# Editing a nanobody against a cupin domain

## The target and its site

The target is an (S)-ureidoglycine aminohydrolase cupin domain-containing protein, and the sequence used here may represent just one domain of it.

Target sequence: MVARRTRSQVQVQASSAKAAMKIVVQRNPAEDVLKAKGVRSWPTWGCGVSKFPWTYQENETCYVLEGDVIVTPNGGEPVQIKAGDMATFPAGMSCTWDVKAPINKHYNFH

The binder is a nanobody (VHH) of 113 residues, numbered sequentially along the chain rather than by an antibody scheme.

Starting nanobody: QVQLVESGGGLVQPGRSLRLSCAASGYISSDYMTAWYRQAPGKQRELVASIVGDDSTHYADSVKGRFTISRDNGKNTVYLQMNSLKPEDTAVYYCNVPGLGYWGQGTQVTVSS

This is the structural model for those sequences.
């Protein structure tokens, strides 16, 4: 997966502006929001305390069941995501996952 | 750039085993996660197993206890040992290094009598 640039001579700047990709976080959404999206039927994934790079090929929405992670988009600000949060990661975003407490989450690629 | 090649798929009867290999054409630091995904027709892709760092592993609930991910750094290869295969495990299996965006072409696993 590679972020696609549409044009521009300033490839670094255009890549940064195009990759002004943001993690969208909804804190503690109500159960009816989760039910409407079918969140609890999505597969799960997790890992222990660790730190690793990640590049999203597809959009991902996840709902964190347990854990605490700081996700830092390349060139962007760190975002804490923890149990009870729902987050959407845009396709093309490269980031670093810094898992502070073992995480378990539902996820959906779209 | 590094290429990933999956191998080891095939048609097997339920209860049998297969070992998938994900061979990289060059060195990939263990700081990068390597993951196995699978996708059955009409379904979304799911993470099956992952390994990062010094043997930090994770497995989907549907395969826990049956599948084992491992790494042989000397061969630049990550393996997925799949035991006690079920029809529900039928899918194309892909390896991926998410931090680098490297994907293999996939290998078909079909579990059927």
């Amino acid at each position: 997966m590679v972020a696609r640039r549409t044009r521009s001579q300033v490839q670094v700047q255009a890549s940064s502006a195009k990759a002004a990709m943001k993690i969208v976080v909804q804190r503690n959404p109500a159960e009816d929001v989760l039910k409407a999206k079918g969140v609890r039927s999505w597969p799960t994934w997790g890992c222990g305390v660790s730190k690793f790079p990640w590049t999203y090929q597809e959009n991902e929405t996840c709902y964190v069941l347990e854990g605490d992670v700081i996700v830092t988009p390349n060139g962007g600000e760190p975002v804490q995501i923890k149990a009870g949060d729902m987050a959407t990661f845009p396709a093309g975003m490269s980031c670093t996952w810094d898992v502070k407490a073992p995480i378990n989450k539902h996820y959906n690629f779209h | 750039q590094v290429q990933l090649v999956e191998s080891g798929g095939g048609l097997v009867q339920p209860g049998r085993s297969l070992r998938l290999s994900c061979a990289a054409s060059g060195y990939i630091s263990s700081d990068y996660m390597t993951a196995w995904y699978r996708q059955a027709p009409g379904k979304q892709r799911e993470l099956v197993a992952s390994i990062v760092g010094d043997d930090s592993t994770h497995y989907a609930d549907s395969v826990k206890g049956r599948f084992t991910i491992s790494r042989d750094n000397g061969k630049n290869t990550v393996y997925l040992q799949m035991n006690s295969l079920k029809p529900e495990d039928t899918a194309v299996y892909y390896c991926n290094v998410p931090g680098l965006g490297y994907w293999g072409q996939g290998t078909q696993v079909t579990v059927s009598s």

The site is mostly strand, covering target residues T44 to C47, S50 to T55 and Y107 to F109, with G48, V49 and Q57 in loops. It offers aromatic side chains for packing, notably W45, F52 and W54, and backbone groups for hydrogen bonding.

The starting nanobody uses all three CDR loops and part of its framework. In the framework, Y37 rests on target F109, L47 on target W45 and W103 on target Q57. Binder Q44 hydrogen-bonds to target N108 and F109, and binder R45 forms a salt bridge with target E58.

All structures and binding outcomes here come from computation, not from measurement. Each variant makes one edit to the running best, initially the starting design, and is compared with it.

## Variant 1: D54E

Binder D54, in CDR2, has no lasting contact with the target. Glutamate keeps its charge and adds a methylene group. Predicted binding is unchanged, and the edit is not kept. E54 finds no steady partner either, so the extra reach probably has nothing to act on.

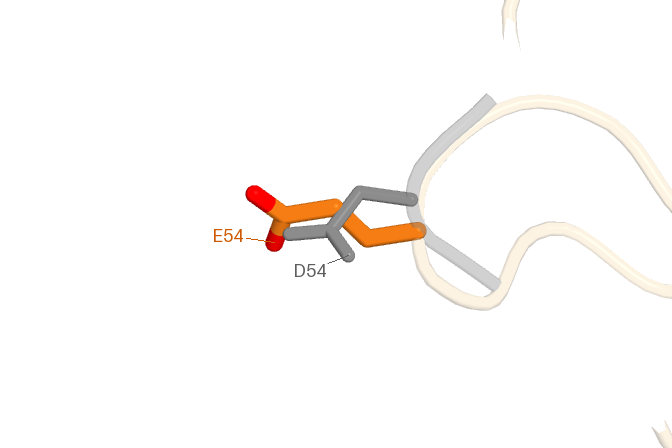
D54E, with the old side chain gray and the new one orange; target residues, blue in these close-ups, are too distant to appear here. Here and below, any dashes link polar atoms that lie close in one sampled model; only those that persist from model to model count as bonds in the text.

## Variant 2: V52D

Binder V52, in CDR2, packs against target F52, and the edit replaces it with a small acid. Predicted binding is greatly reduced, and the variant has no reliable placement on the target. A carboxylate is costly to strip of water, and a phenyl ring likely offers little in return. Valine stays.

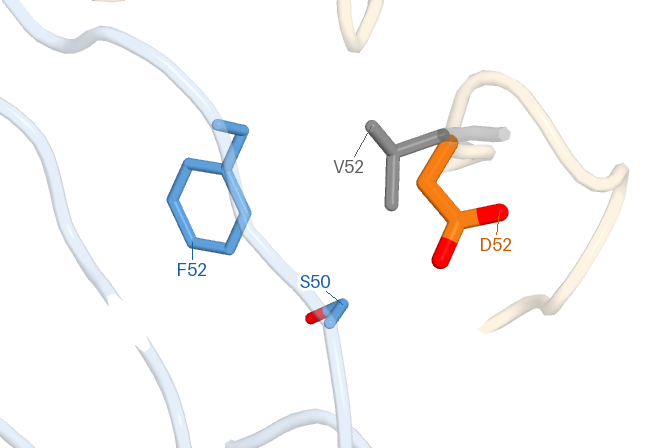
V52D laid onto the earlier design's pose, with target S50 and F52.

## Variant 3: D31E

In CDR1, binder D31 only grazes target K51, F52 and P53. Lengthening it to glutamate leaves predicted binding essentially unchanged. E31 brushes the same residues just as lightly, with no salt bridge to K51. A nearby opposite charge evidently does not guarantee a pairing, and the edit is dropped.

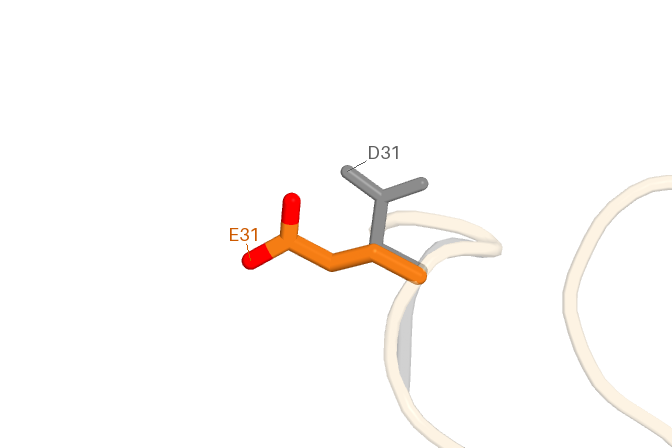
D31E, with no target residue near enough to be drawn.

## Variant 4: S50I

Binder S50, in CDR2, hydrogen-bonds to target W45. Isoleucine substitutes a larger, branched hydrocarbon. The result is sharply reduced predicted binding, with no dependable bound arrangement. Although tryptophan often welcomes hydrophobic neighbors, isoleucine cannot make serine's side-chain hydrogen bond and may also crowd the ring. Serine is retained.

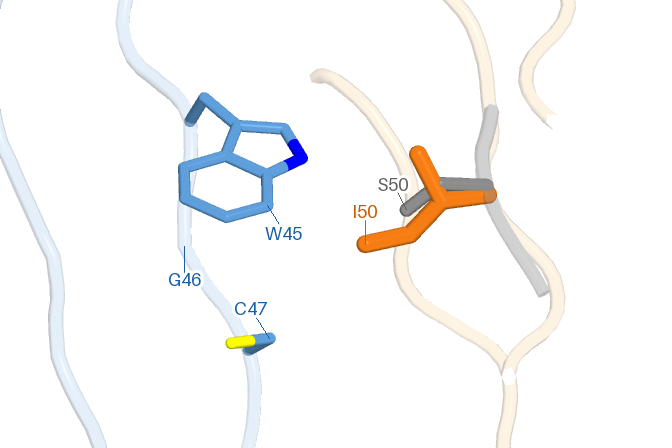
S50I superposed on the earlier pose, beside target W45, G46 and C47.

## Variant 5: G99A

Binder G99, in CDR3, hydrogen-bonds through its backbone to target T55. Alanine adds one methyl group. Predicted binding is strongly reduced, so glycine stays. A99 preserves the hydrogen bond and also packs against target P53, so the contacts do not explain the loss. The loop may need a backbone shape that glycine adopts more easily.

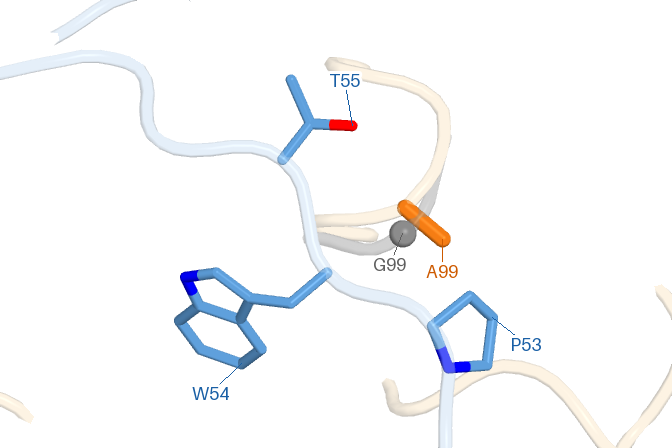
G99A with target P53, W54 and T55.

## Variant 6: P98Y

Binder P98, also in CDR3, lies against target W54 and shares a backbone-to-backbone hydrogen bond with target T55. With tyrosine here, predicted binding is greatly reduced, and the complex cannot be modelled with confidence. Proline's compact ring suits an aromatic face and restrains the backbone. Tyrosine probably loses that restraint while demanding more room, and it is discarded.

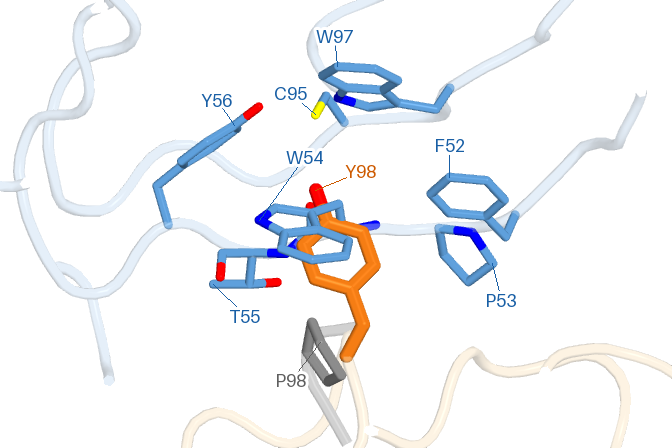
P98Y placed on the earlier pose, among target F52, P53, W54, T55, Y56, C95 and W97.

## Variant 7: M33L

Binder M33, in CDR1, packs against the target's aromatic cluster of W45, F52 and W54. Leucine is similarly hydrophobic, but shorter and branched. Predicted binding is about the same, and the running best keeps methionine. L33 reaches the same rings, while binder L47 gains packing against target Y107. Leucine appears to be an adequate substitute in this setting.

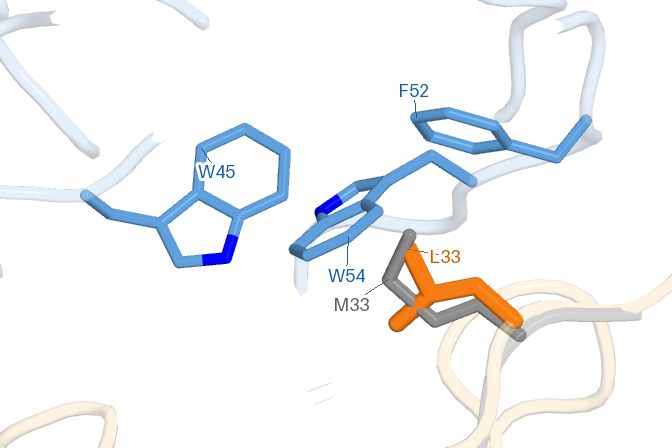
M33L against target W45, F52 and W54.

## Variant 8: V52Y

This edit replaces binder V52, which rests on target F52, with a large aromatic residue. Predicted binding is heavily reduced, and no trustworthy pose emerges. Two rings can stack, but only if there is space. Together with V52D, this suggests that the position needs a side chain that is both nonpolar and compact. Valine remains.

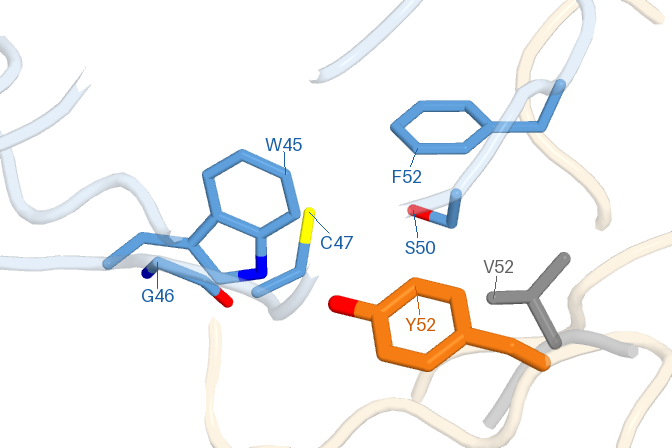
V52Y overlaid on the earlier pose, with target W45, G46, C47, S50 and F52.

## Variant 9: M33V

Binder M33, in contact with target W45, F52 and W54, now becomes valine. A large reduction in predicted binding follows, with the nanobody's placement left uncertain, and the edit is rejected. Valine is shorter than methionine or leucine and branches next to the backbone. It likely cannot fill the space between the rings, so hydrophobicity alone seems insufficient.

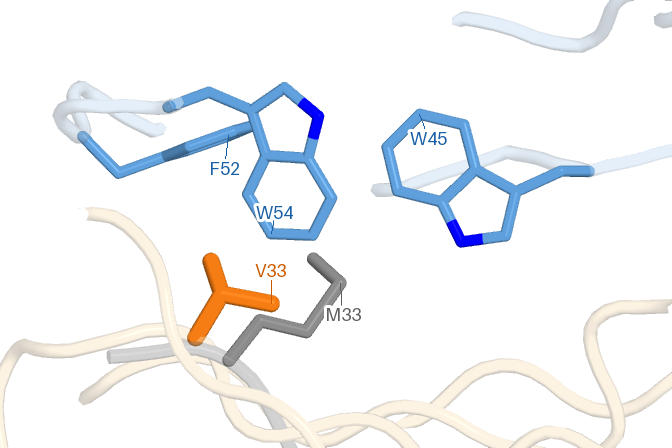
M33V with target W45, F52 and W54.

## Variant 10: Y32Q

Binder Y32, in CDR1, packs against target P53. Glutamine exchanges its ring for a flexible chain ending in an amide. Predicted binding is greatly reduced, and the variant settles into no convincing pose. Aromatic faces pair well with proline rings, and glutamine probably cannot supply an equivalent surface. Tyrosine is kept.

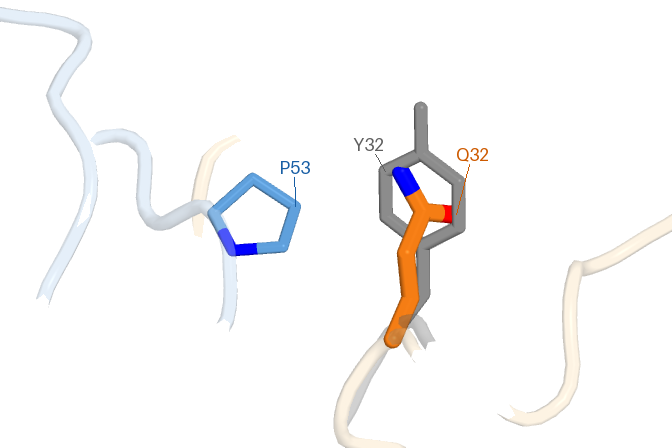
Y32Q laid onto the earlier pose, next to target P53.

## Variant 11: S56N

Binder S56, in CDR2, makes only glancing contact with target G48. Asparagine is a little longer and carries an amide. Predicted binding is improved, and this variant becomes the running best.

N56 hydrogen-bonds to the backbone of target G48 and V49 and packs against G48. Glycine has no side chain to shield its backbone, and an amide can both donate and accept hydrogen bonds. Asparagine likely reaches groups that serine falls short of.

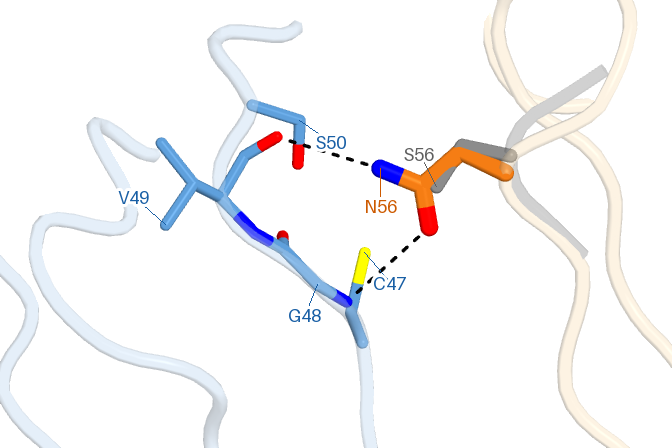
S56N with target C47, G48, V49 and S50.

## Variant 12: G99S

In the running best, which now carries N56, binder G99 only skims target P53, W54 and T55. Serine adds a small polar side chain. Predicted binding is sharply reduced, and the edit is dropped. Yet S99 packs against target P53 and W54 and makes a backbone hydrogen bond to T55. As with alanine, added contact accompanies a poorer result, suggesting that even a small side chain strains this loop.

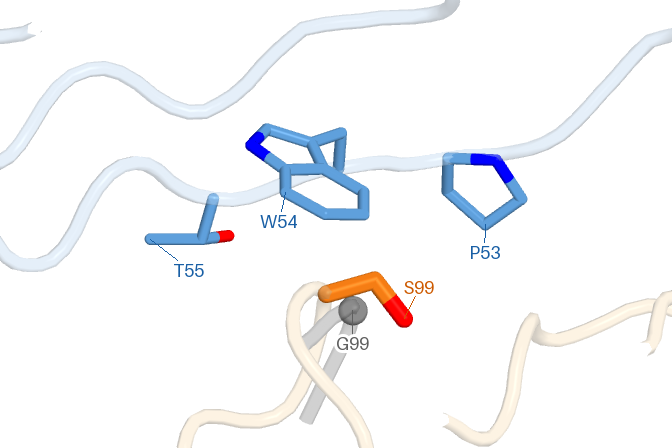
G99S with target P53, W54 and T55, the old binder laid onto the new pose.

## Variant 13: M33L

Leucine is tried at binder position 33 with N56 present. M33 still packs against target W45, F52 and W54. Predicted binding is improved, and the running best becomes M33L/S56N.

L33 touches the same rings, so the contacts do not account for the gain. Leucine's lower flexibility may help once N56 secures CDR2, though that is conjecture. The same edit was neutral in variant 7, so an edit's computed value can depend on its background.

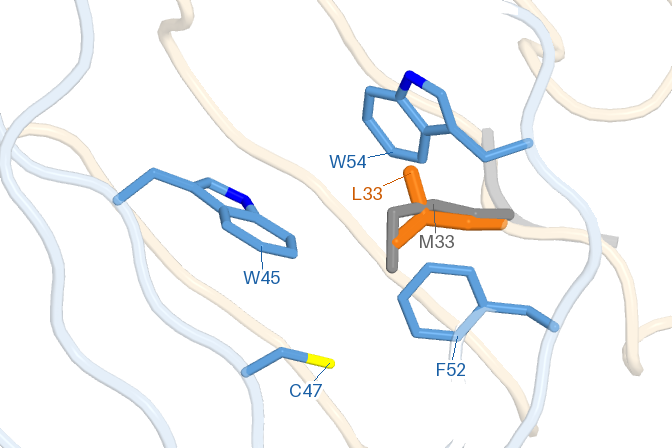
M33L in the N56 background, with target W45, C47, F52 and W54.

## Variant 14: Y32I

Binder Y32, on target P53, is replaced by a hydrophobic residue without a ring. Predicted binding is greatly reduced, so tyrosine stays.

I32 holds no steady contact, and CDR3's contacts rearrange. Binder P98 now packs on target P53 but loses its backbone hydrogen bond with target T55. Binder G99 bonds to T55 instead, and binder N96 to target Q57. Since both glutamine and isoleucine fare badly, tyrosine's broad ring probably matters, perhaps also for positioning CDR3.

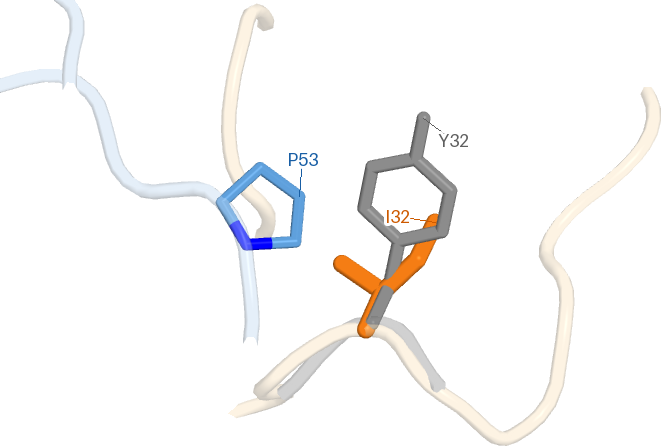
Y32I beside target P53.

## Variant 15: S30D

Binder S30, in CDR1, has no persistent target contact, and aspartate adds a negative charge there. There is no appreciable change in predicted binding. D30 also stays clear of the target, so its charge presumably faces solvent. The edit is not carried forward.

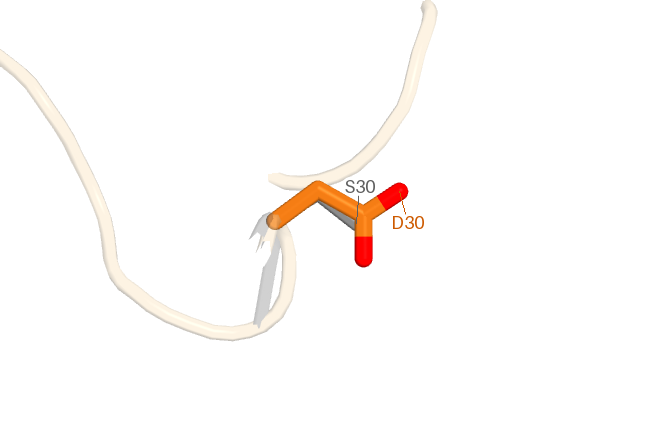
S30D, with the target too far away to be drawn.

## Variant 16: N56R

Binder N56 packs on target G48 and hydrogen-bonds to the backbone of G48 and V49. Arginine is much longer and positively charged. Predicted binding is strongly reduced, and asparagine is retained.

R56 keeps a hydrogen bond to V49 but loses both interactions with G48, while binder H58 gains packing on target C47. If serine is too short for this loop, arginine is probably too long to lie snugly against it.

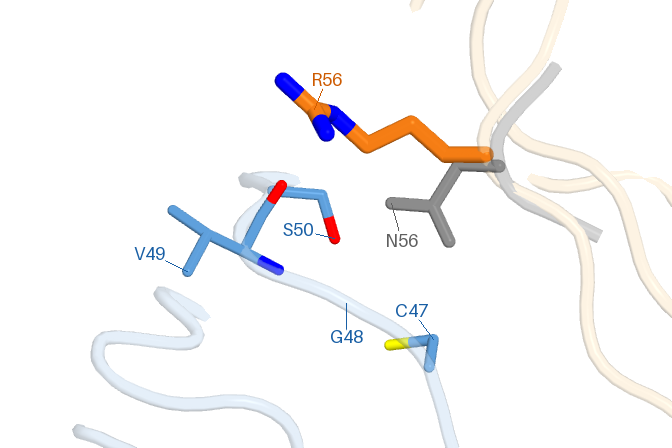
N56R with target C47, G48, V49 and S50.

## Variant 17: D54E

Binder D54 still has no steady target partner in the M33L/S56N design. Changing it to glutamate leaves predicted binding unchanged, and aspartate stays. E54 remains out of steady contact, as in variant 1, which suggests that the position lies outside the interface in both backgrounds.

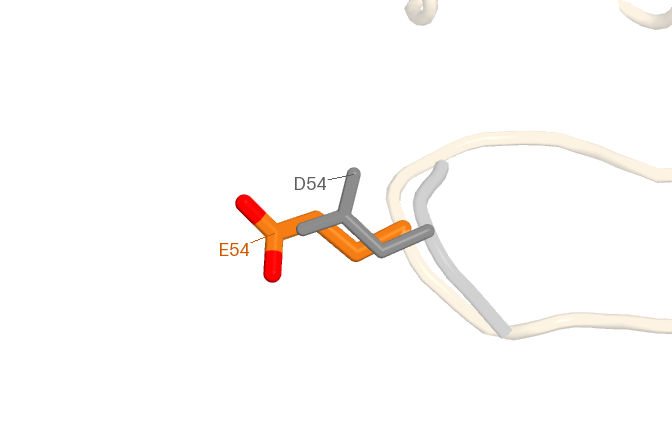
D54E in the M33L/S56N background, with no target residue close enough to show.

## Variant 18: H58Q

Binder H58, in CDR2, packs against target W45 and G46 and hydrogen-bonds to the G46 backbone. Glutamine is polar too, but has no ring. Predicted binding is greatly reduced, so histidine stays. Q58 packs on target G46 and C47, without the W45 contact or the hydrogen bond. The imidazole likely combines a flat packing surface with a well-aimed polar atom.

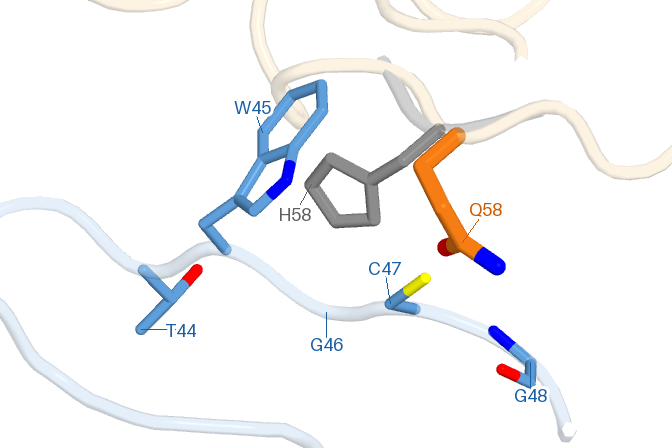
H58Q with target T44, W45, G46, C47 and G48.

## The resulting design

The best design overall is M33L/S56N. Its predicted binding is greatly improved over the start, and its interface is modelled with confidence.

Final nanobody: QVQLVESGGGLVQPGRSLRLSCAASGYISSDYLTAWYRQAPGKQRELVASIVGDDNTHYADSVKGRFTISRDNGKNTVYLQMNSLKPEDTAVYYCNVPGLGYWGQGTQVTVSS

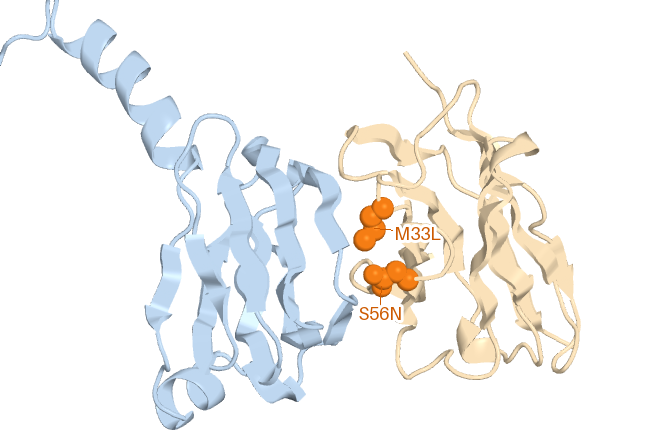
The final complex, with the target pale blue, the binder pale orange and the changed side chains, L33 and N56, as orange spheres.

## What this target wants from a binder

At the target's aromatic cluster of W45, F52 and W54, the predictions favor closely fitted side chains. Binder position 33 needs a hydrophobe with enough reach, preferably leucine when N56 is present. Position 52 favors compact valine against target F52, and position 32 favors tyrosine's ring against target P53.

The favored polar contacts come from binder S50 to target W45, binder H58 to the target G46 backbone, and binder N56 to the backbone of target G48 and V49. In CDR3, the predictions favor P98, which packs on target W54 and bonds to T55, followed by glycine at 99. Framework residues Y37, L47 and W103 complete the modelled interface at target F109, W45, Y107 and Q57, although none was varied.

The predictions argue against added bulk at binder positions 50, 52 and 98, an acid at 52, valine at 33, arginine at 56, loss of the ring at 32 or 58, and even small side chains at 99. The acidic substitutions tried at peripheral positions 30, 31 and 54 bring no predicted benefit.